Nanobody substitutions against LptC

The target is the LPS export ABC transporter periplasmic protein LptC, from Chromatiaceae: MPWGGRFCGRSMPLTQRELSLAALLIATGLAAWWWLSVRDTDQSLTPSTERRPDYVVEGLRAMTLDAVGQPERRLSAQRLRHYPDDGSSELDDPVLVVYSDDGPPLHARSARAWINARGDEILLEQEVRLQRGATAQSAPVELRTSELLVLPEVDYAETADFVEIERAEDWITATEGMRAWIGETTRIQLFGRARAALVPSTDDDAR

The starting nanobody, numbered sequentially along its chain, is: QVQLQESGGGLVQAGGSLRLSCAASGNIYSRGTRGWYRQAPGKEREFVAAIKSSGKTNYADSVKGRFTISRDNAKNTVYLQMNSLKPEDTAVYYCASLLGLYWGQGTQVTVSS

Predicted complex (target, then binder):
Amino acid sequence: MPWGGRFCGRSMPLTQRELSLAALLIATGLAAWWWLSVRDTDQSLTPSTERRPDYVVEGLRAMTLDAVGQPERRLSAQRLRHYPDDGSSELDDPVLVVYSDDGPPLHARSARAWINARGDEILLEQEVRLQRGATAQSAPVELRTSELLVLPEVDYAETADFVEIERAEDWITATEGMRAWIGETTRIQLFGRARAALVPSTDDDAR
Amino acid sequence: QVQLQESGGGLVQAGGSLRLSCAASGNIYSRGTRGWYRQAPGKEREFVAAIKSSGKTNYADSVKGRFTISRDNAKNTVYLQMNSLKPEDTAVYYCASLLGLYWGQGTQVTVSS
């Protein structure tokens, strides 16, 4: 039995408890309202209601640095949607830039991307382009395909789709895809019918 | 070590149906192109079907219209629904990931006339 009789102002004041609970309810309600509001742009168009992002970023720009504070990777996207069920993210119009000490950066872009929760599995989808600028030893290179899986932890990429590779005025195609190991040196394995078109040069400049 | 496991093979009468499953376990990445290949005795392994993460599919001409590949990314599983089976479909069916970087052990499909 509380002997203090009425127990009025000394116990936890009821108004303070009521204010704390009300603030919690208001905060959760506002967070839910904001979350739903940031997704309103396409709710009238989607038949899918099972999967909702917990946050959306417009105009994403992110950068990682190496051990000495220099840029290692840069990611931008028009939009990122993060999904709490599996921790994955979907990106609109992503652009990835991967820096290297010994050459120009690699640019990767597509219409969409999917990234798993750990960031160790990346899928580029639709209108995939990889580009690297000229070096002292090589002309600029561009690779085009429709879908590309990228595994950054093992410096690996692959596609099963038609691949087009351009370097200067030369180009190479492969009908059934490629694998690539994209580290300090790049190794590419092409699948299916591989074709090359070389731009004619003068007799004494050929190769 | 094998991280892909096929199931659902067996003996079926011509005109029948089977559904193969390929479950990935361990650290197999969930979003690569997945595919089915088959190898009949004395023949080379041949392409059957593939499915991208997007859901886009590709089929060998010999199975087009009879076989359907599908995937469930949440279960990291790929399926091959085989309808209107013919004796020529008799083979060991293998699932593959990452353009054949990983293979399952195979499941026997036998179609009797």
């Amino acid at each position: 039995m509380p002997w203090g009789g009425r127990f009025c102002g000394r116990s936890m004041p009821l108004t303070q408890r009521e204010l704390s609970l009300a603030a919690l309810l208001i905060a959760t309600g506002l967070a839910a309202w904001w979350w739903l509001s940031v997704r309103d742009t396409d709710q009238s168009l989607t038949p899918s209601t099972e999967r909702r992002p917990d946050y959306v970023v417009e105009g994403l720009r992110a950068m990682t640095l190496d051990a000495v504070g220099q840029p290692e990777r840069r990611l931008s996207a028009q939009r990122l949607r993060h999904y709490p069920d599996d921790g994955s993210s979907e990106l609109d119009d992503p652009v990835l830039v991967v820096y290297s000490d010994d050459g120009p950066p690699l640019h990767a872009r597509s219409a969409r991307a999917w990234i798993n929760a750990r960031g160790d599995e990346i899928l580029l989808e639709q209108e995939v382009r990889l580009q690297r600028g000229a070096t002292a030893q090589s002309a600029p290179v561009e690779l085009r395909t429709s879908e590309l899986l990228v595994l950054p932890e093992v410096d690996y990429a692959e596609t099963a789709d038609f691949v087009e590779i351009e370097r200067a005025e030369d180009w190479i195609t492969a009908t059934e895809g490629m694998r690539a190991w994209i580290g300090e040196t790049t190794r590419i394995q092409l699948f299916g019918r591989a074709r090359a078109a070389l731009v004619p040069s003068t007799d004494d400049d050929a190769r | 070590q094998v991280q892909l496991q096929e199931s659902g093979g067996g003996l079926v009468q011509a005109g029948g149906s089977l559904r193969l499953s390929c479950a990935a376990s361990g650290n197999i990445y969930s979003r690569g192109t997945r595919g089915w290949y088959r190898q009949a005795p004395g023949k080379e392994r041949e392409f059957v079907a593939a499915i991208k993460s997007s859901g886009k599919t590709n089929y060998a001409d010999s199975v087009k219209g009879r076989f359907t590949i599908s995937r469930d990314n949440a279960k990291n599983t790929v399926y091959l629904q085989m309808n209107s089976l013919k004796p020529e479909d008799t083979a060991v069916y293998y699932c593959a990931s990452l353009l054949g970087l990983y293979w399952g052990q195979g499941t026997q499909v036998t179609v009797s006339s």

All structures and changes in binding here come from prediction, not measurement.

The first mutant combines p.Arg31Tyr in CDR1 with p.Leu98Gln in CDR3. It is predicted to show weaker binding than the running best, the starting nanobody, which stays in place. Binder Arg31 lies against the target's Trp114 and Glu121, with a backbone hydrogen bond to the latter, while binder Leu98 rests on target Glu158. The mutant has no reliable pose, so neither substitution can be singled out.

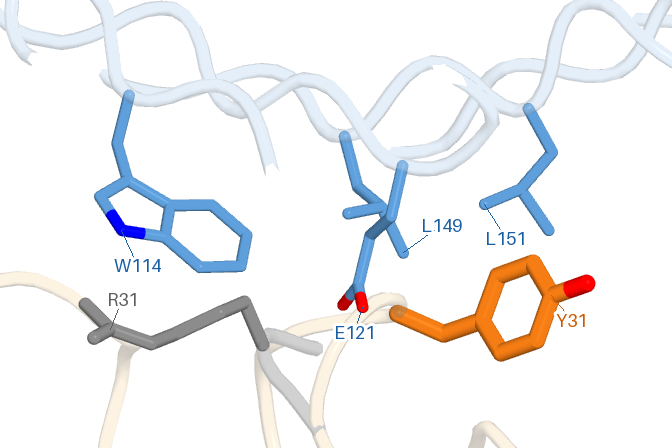
The p.Arg31Tyr mutant is overlaid on the earlier pose, with the old side chain gray, the new one orange, and target Trp114, Glu121, Leu149 and Leu151 blue. These views use one predicted model apiece and draw its polar contacts as dashes; the description keeps to bonds found in a majority of the models.

Next come p.Ser53Asn in CDR2 and p.Leu99Arg in CDR3. The predicted binding verdict: greatly improved, and both are carried forward. Asn53 keeps the serine's contact with target Leu123 but loses a backbone hydrogen bond to Glu147. Leu99 touches the target's Glu158 and Phe191; Arg99 instead packs against Arg179 and Phe191, retains a backbone hydrogen bond to Arg179 and adds a bond to the Glu176 backbone. Arginine's long stem and polar tip plausibly suit this mixed surface, though the pair alone cannot establish credit.

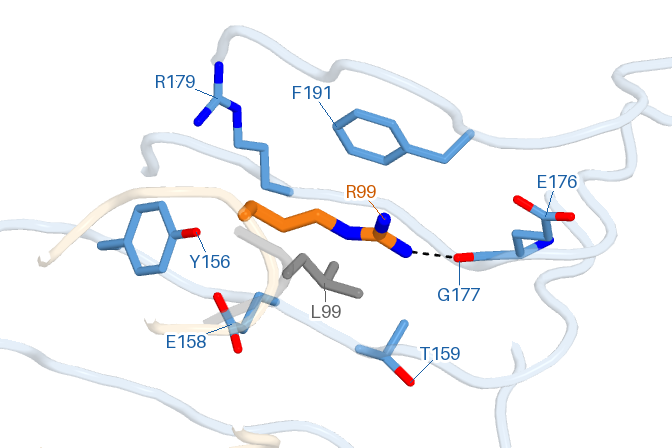
Position 99 carries p.Leu99Arg near target Glu158, Glu176, Arg179 and Phe191.

The p.Ser30Gly mutant, altered in CDR1, is expected to bind far less strongly and is discarded. Binder Ser30 holds target Glu121 through both backbone and side-chain hydrogen bonds. Glycine removes the hydroxyl and makes the loop more flexible. Either could matter, but the model cannot place this mutant with confidence.

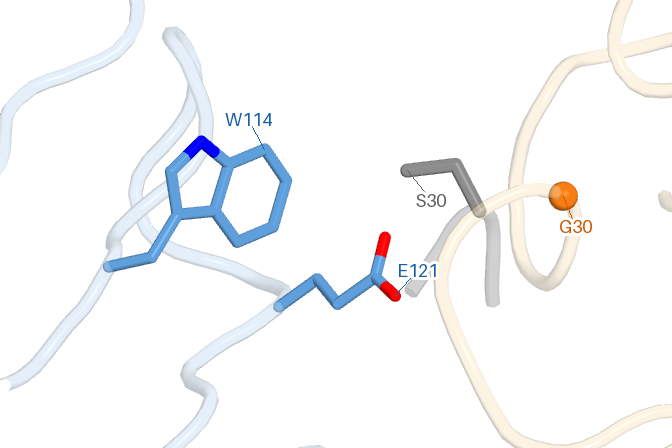
The p.Ser30Gly mutant is overlaid on the earlier pose beside target Trp114 and Glu121.

With p.Leu98Phe in CDR3, predicted binding is up against the running best, and the substitution is kept. Leucine here touches the target's Glu158 and Ala160. Phenylalanine also reaches Thr159 and Phe191 and makes a backbone hydrogen bond to Arg179, suggesting that a broad ring covers this patch more fully. Next door, binder Arg99 trades its bond to the Glu176 backbone for a salt bridge with that residue.

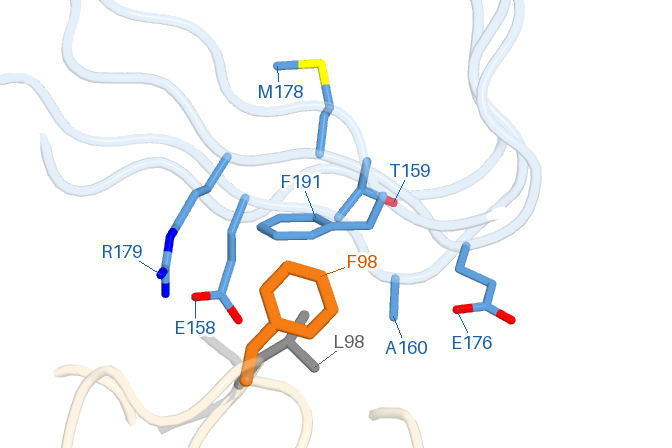
The p.Leu98Phe site appears with target Glu158, Thr159, Ala160, Arg179 and Phe191.

The p.Asn53Ser mutant restores the original CDR2 residue. It is predicted to show stronger binding and becomes the running best. Both residues touch target Leu123, but serine regains the backbone hydrogen bond to Glu147, and binder Ser54 adds another. A small side chain probably lets the loop settle against the target strand. The result also points to Arg99 as the source of the earlier paired gain.

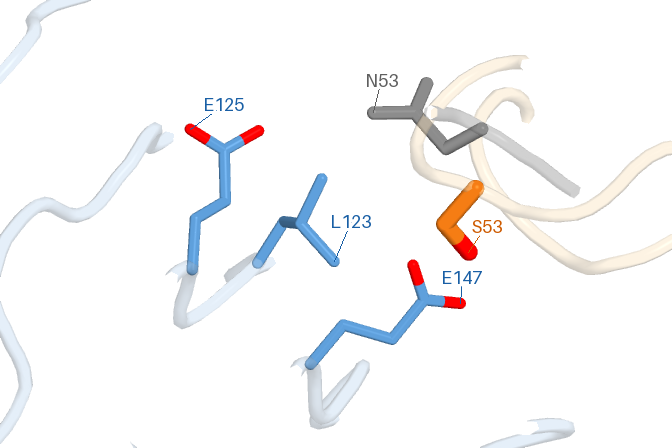
Position 53 carries p.Asn53Ser beside target Leu123, Glu125 and Glu147.

Now p.Tyr29Ile in CDR1 is paired with p.Ser53Tyr in CDR2. The computed verdict: binding is much worsened, and neither is kept. In the running best, Tyr29 packs against the target's Leu149 and Glu158 and hydrogen-bonds to Glu158; isoleucine touches only Leu151. Tyr53 finds no lasting contact. Binder Thr33 and Ser54 lose their backbone hydrogen bonds to Glu158 and Glu147, respectively, and a new salt bridge from binder Lys52 to Glu147 apparently cannot compensate. Either substitution could be responsible.

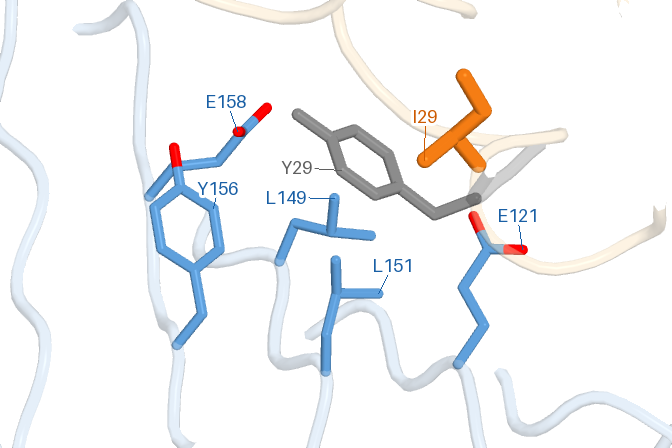
The p.Tyr29Ile site appears with target Leu149, Leu151, Tyr156 and Glu158.

The p.Tyr29Phe mutant is expected to bind less strongly, so tyrosine stays. This substitution removes only the hydroxyl. The hydrogen bond to target Glu158 goes with it, and the ring now meets Leu151 and Tyr156 rather than Leu149 and Glu158. The hydroxyl seems both to supply a bond and to position the ring.

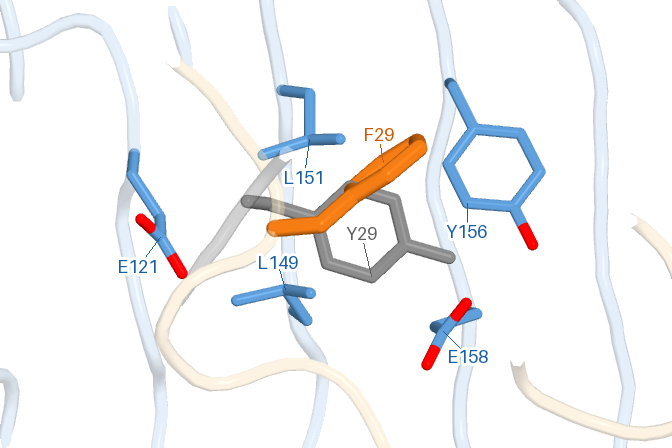
Position 29 carries p.Tyr29Phe among target Leu149, Leu151, Tyr156 and Glu158.

For p.Phe98Leu, a reversal in CDR3, modelled binding is sharply down, and phenylalanine is retained. Phe98 spans the target's Glu158, Thr159, Ala160, Gly177 and Phe191, with a backbone hydrogen bond to Arg179. Leucine touches just Tyr156 and Glu158. The pose shifts, and although binder Arg99 regains its bond to the Glu176 backbone, binder Tyr29 loses hold of Leu149 and Glu158. The ring at 98 thus appears to help seat CDR1 as well.

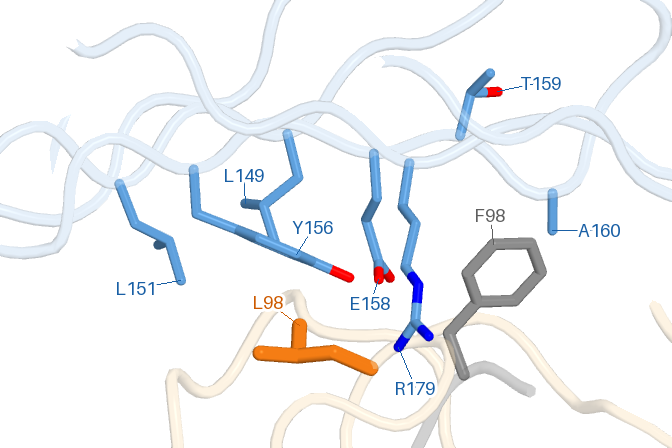
The p.Phe98Leu site appears with target Tyr156, Glu158, Thr159, Ala160 and Arg179.

The p.Ser53Arg mutant is predicted to show much weaker binding than the running best and is set aside. Arginine still touches target Leu123 and forms salt bridges with Glu125 and Glu147. However, binder residues 33, 53 and 54 lose their backbone hydrogen bonds, and binder Leu101 leaves target Arg179. Matching charges apparently does not repay the disturbance that a long side chain causes here.

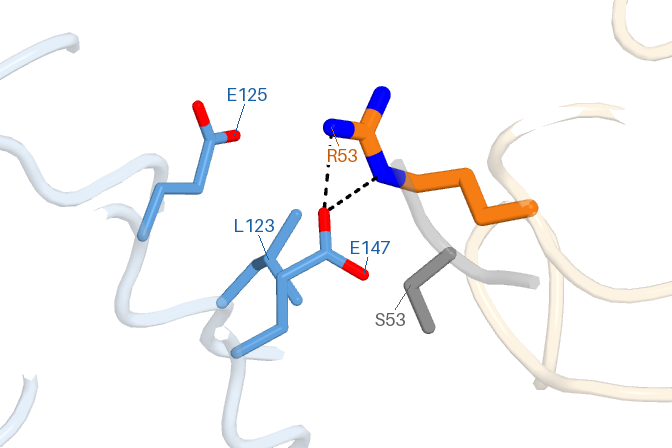
Position 53 carries p.Ser53Arg near target Leu123, Glu125 and Glu147.

The predicted verdict for p.Arg99Phe in CDR3: binding is worsened, and arginine remains. Phenylalanine preserves packing against the target's Glu176 and Phe191 but cannot form the salt bridge with Glu176. Because the same neighbors are touched, the missing charge is the likeliest cause.

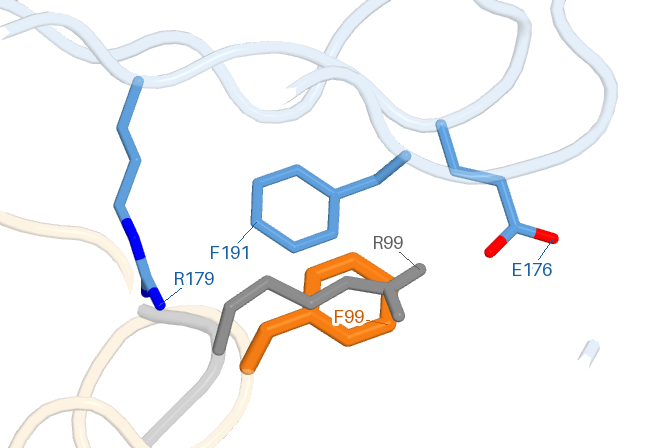
The p.Arg99Phe site appears with target Glu176, Arg179 and Phe191.

The p.Arg31Leu mutant, altered in CDR1, is expected to bind far less strongly and is dropped. Leucine keeps the contact with target Trp114 and the backbone hydrogen bond to Glu121, while exchanging packing on Glu121 for Leu123. So modest a change hardly explains the size of the loss. Arginine's positive charge may be valuable near an indole ring and a carboxylate.

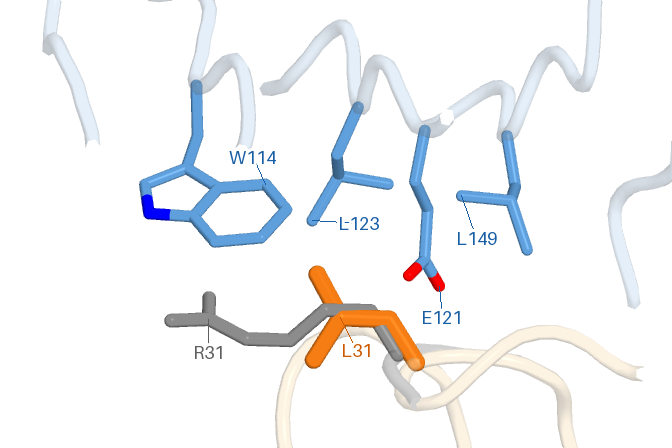
Position 31 carries p.Arg31Leu beside target Trp114, Glu121 and Leu123.

With p.Lys52Tyr in CDR2 and p.Arg99Val in CDR3, computed binding is far below the running best, and both are discarded. Tyr52 still touches target Ala160 but lacks lysine's salt bridge to Asp161. Val99 leaves the target's Glu176 and Phe191 for packing and a backbone hydrogen bond with Arg179. Binder Tyr29 also loses Glu158, and binder Leu101 loses Tyr156. Both salt bridges vanish together, so their separate costs are unknown.

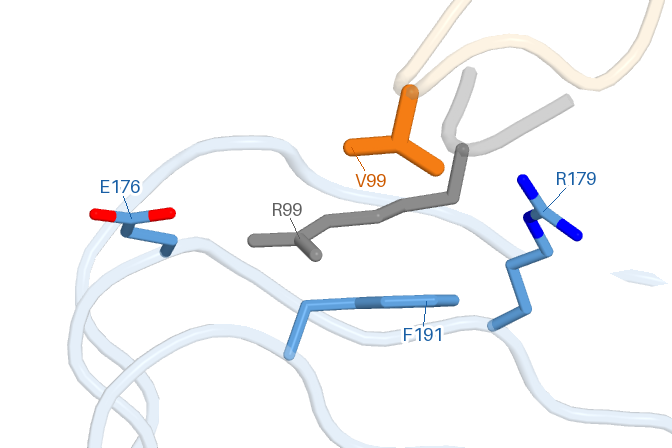
The p.Arg99Val site appears with target Glu176, Arg179 and Phe191.

The p.Tyr29Trp mutant is predicted to show much weaker binding, leaving the running best unchanged. Tryptophan is bulkier than tyrosine and lacks the hydroxyl that bonds to target Glu158. It may fit poorly beside Leu149, but no trustworthy pose emerges to test that idea.

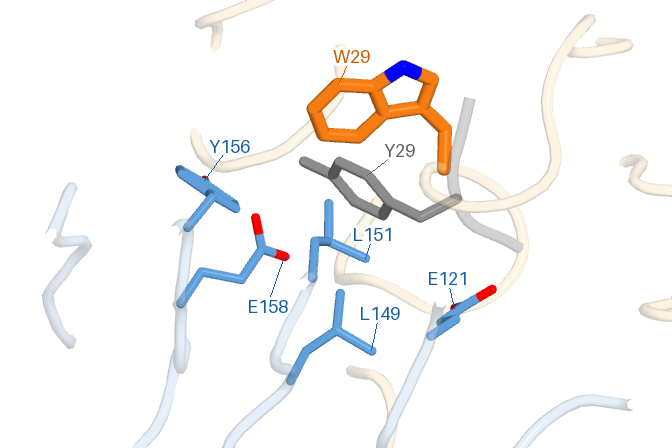
The p.Tyr29Trp mutant is overlaid on the earlier pose near target Leu149, Leu151 and Glu158.

The modelled verdict for p.Arg99Ile: binding is greatly worsened, and the substitution is not kept. Isoleucine makes only a backbone hydrogen bond to target Arg179, giving up the Glu176 salt bridge and the packing on Glu176 and Phe191. Phenylalanine preserves that packing and costs less, which suggests that reach matters here alongside charge.

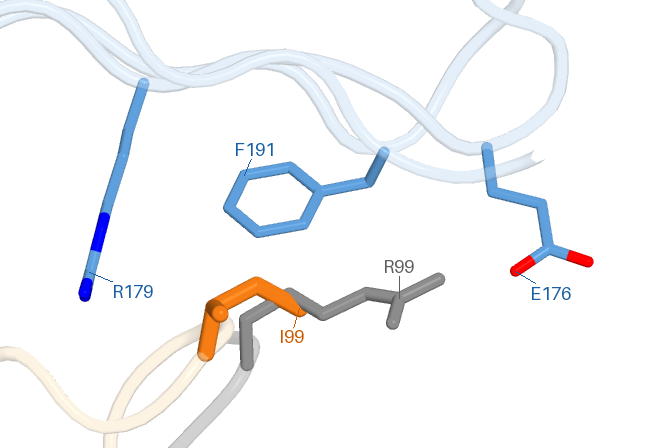
Position 99 carries p.Arg99Ile near target Glu176, Arg179 and Phe191.

The mutant combining p.Arg31Trp and p.Arg99Glu is expected to bind far less strongly and is discarded. It removes the arginine beside the target's Trp114 and Glu121 and puts a negative charge where the other arginine pairs with Glu176. Crowding and repulsion are plausible, but with no dependable pose, neither can be confirmed.

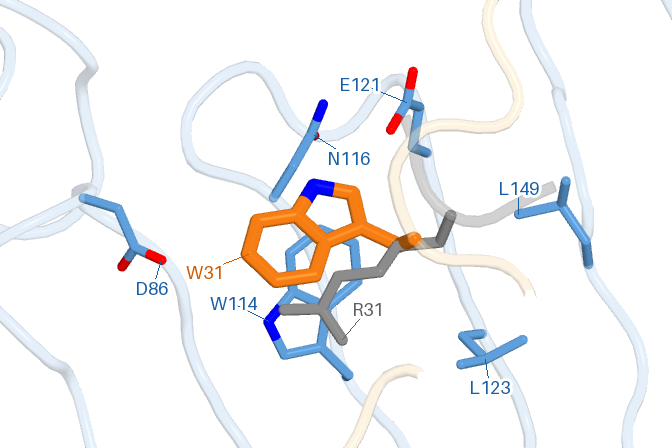
The p.Arg31Trp site appears with target Trp114, Glu121, Leu123 and Leu149.

The best design overall differs from the start by p.Leu98Phe and p.Leu99Arg. It is predicted to bind far more strongly, with moderate confidence in the modelled interface. Its sequence is: QVQLQESGGGLVQAGGSLRLSCAASGNIYSRGTRGWYRQAPGKEREFVAAIKSSGKTNYADSVKGRFTISRDNAKNTVYLQMNSLKPEDTAVYYCASFRGLYWGQGTQVTVSS

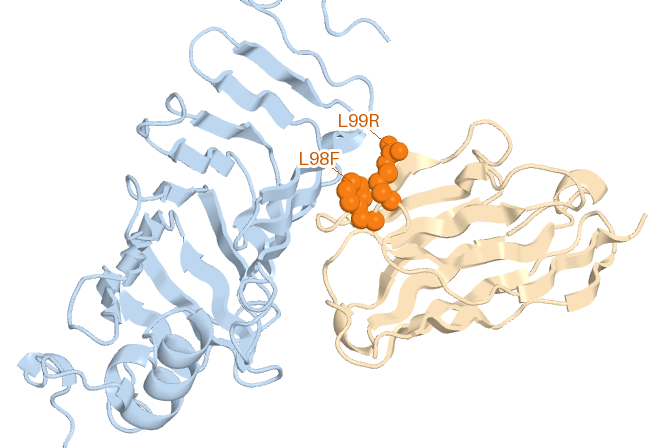
The final complex shows the target in pale blue, the binder in pale orange, and side chains that differ from the start as orange spheres.

On this largely strand-built surface of LptC, the predictions favor a binder that combines broad packing with well-placed polar groups. In CDR3, they favor an aromatic ring at 98 over the target's Glu158 to Ala160 and Phe191, and a long, positive side chain at 99 reaching Glu176. In CDR1, they favor tyrosine at 29, bonded to target Glu158, with serine at 30 and arginine at 31 engaging Glu121. In CDR2, a small serine at 53 appears to let the backbone bond to target Glu147. Binder Lys52 pairs with Asp161, and binder Thr33 and Leu101 add contacts, though none of the three is tested alone.

The predictions argue against bulk at 53, even when it brings salt bridges, and against losing the hydroxyls at 29 and 30, reducing the ring at 98 to leucine, or exchanging the arginines at 31 and 99 for hydrophobic residues.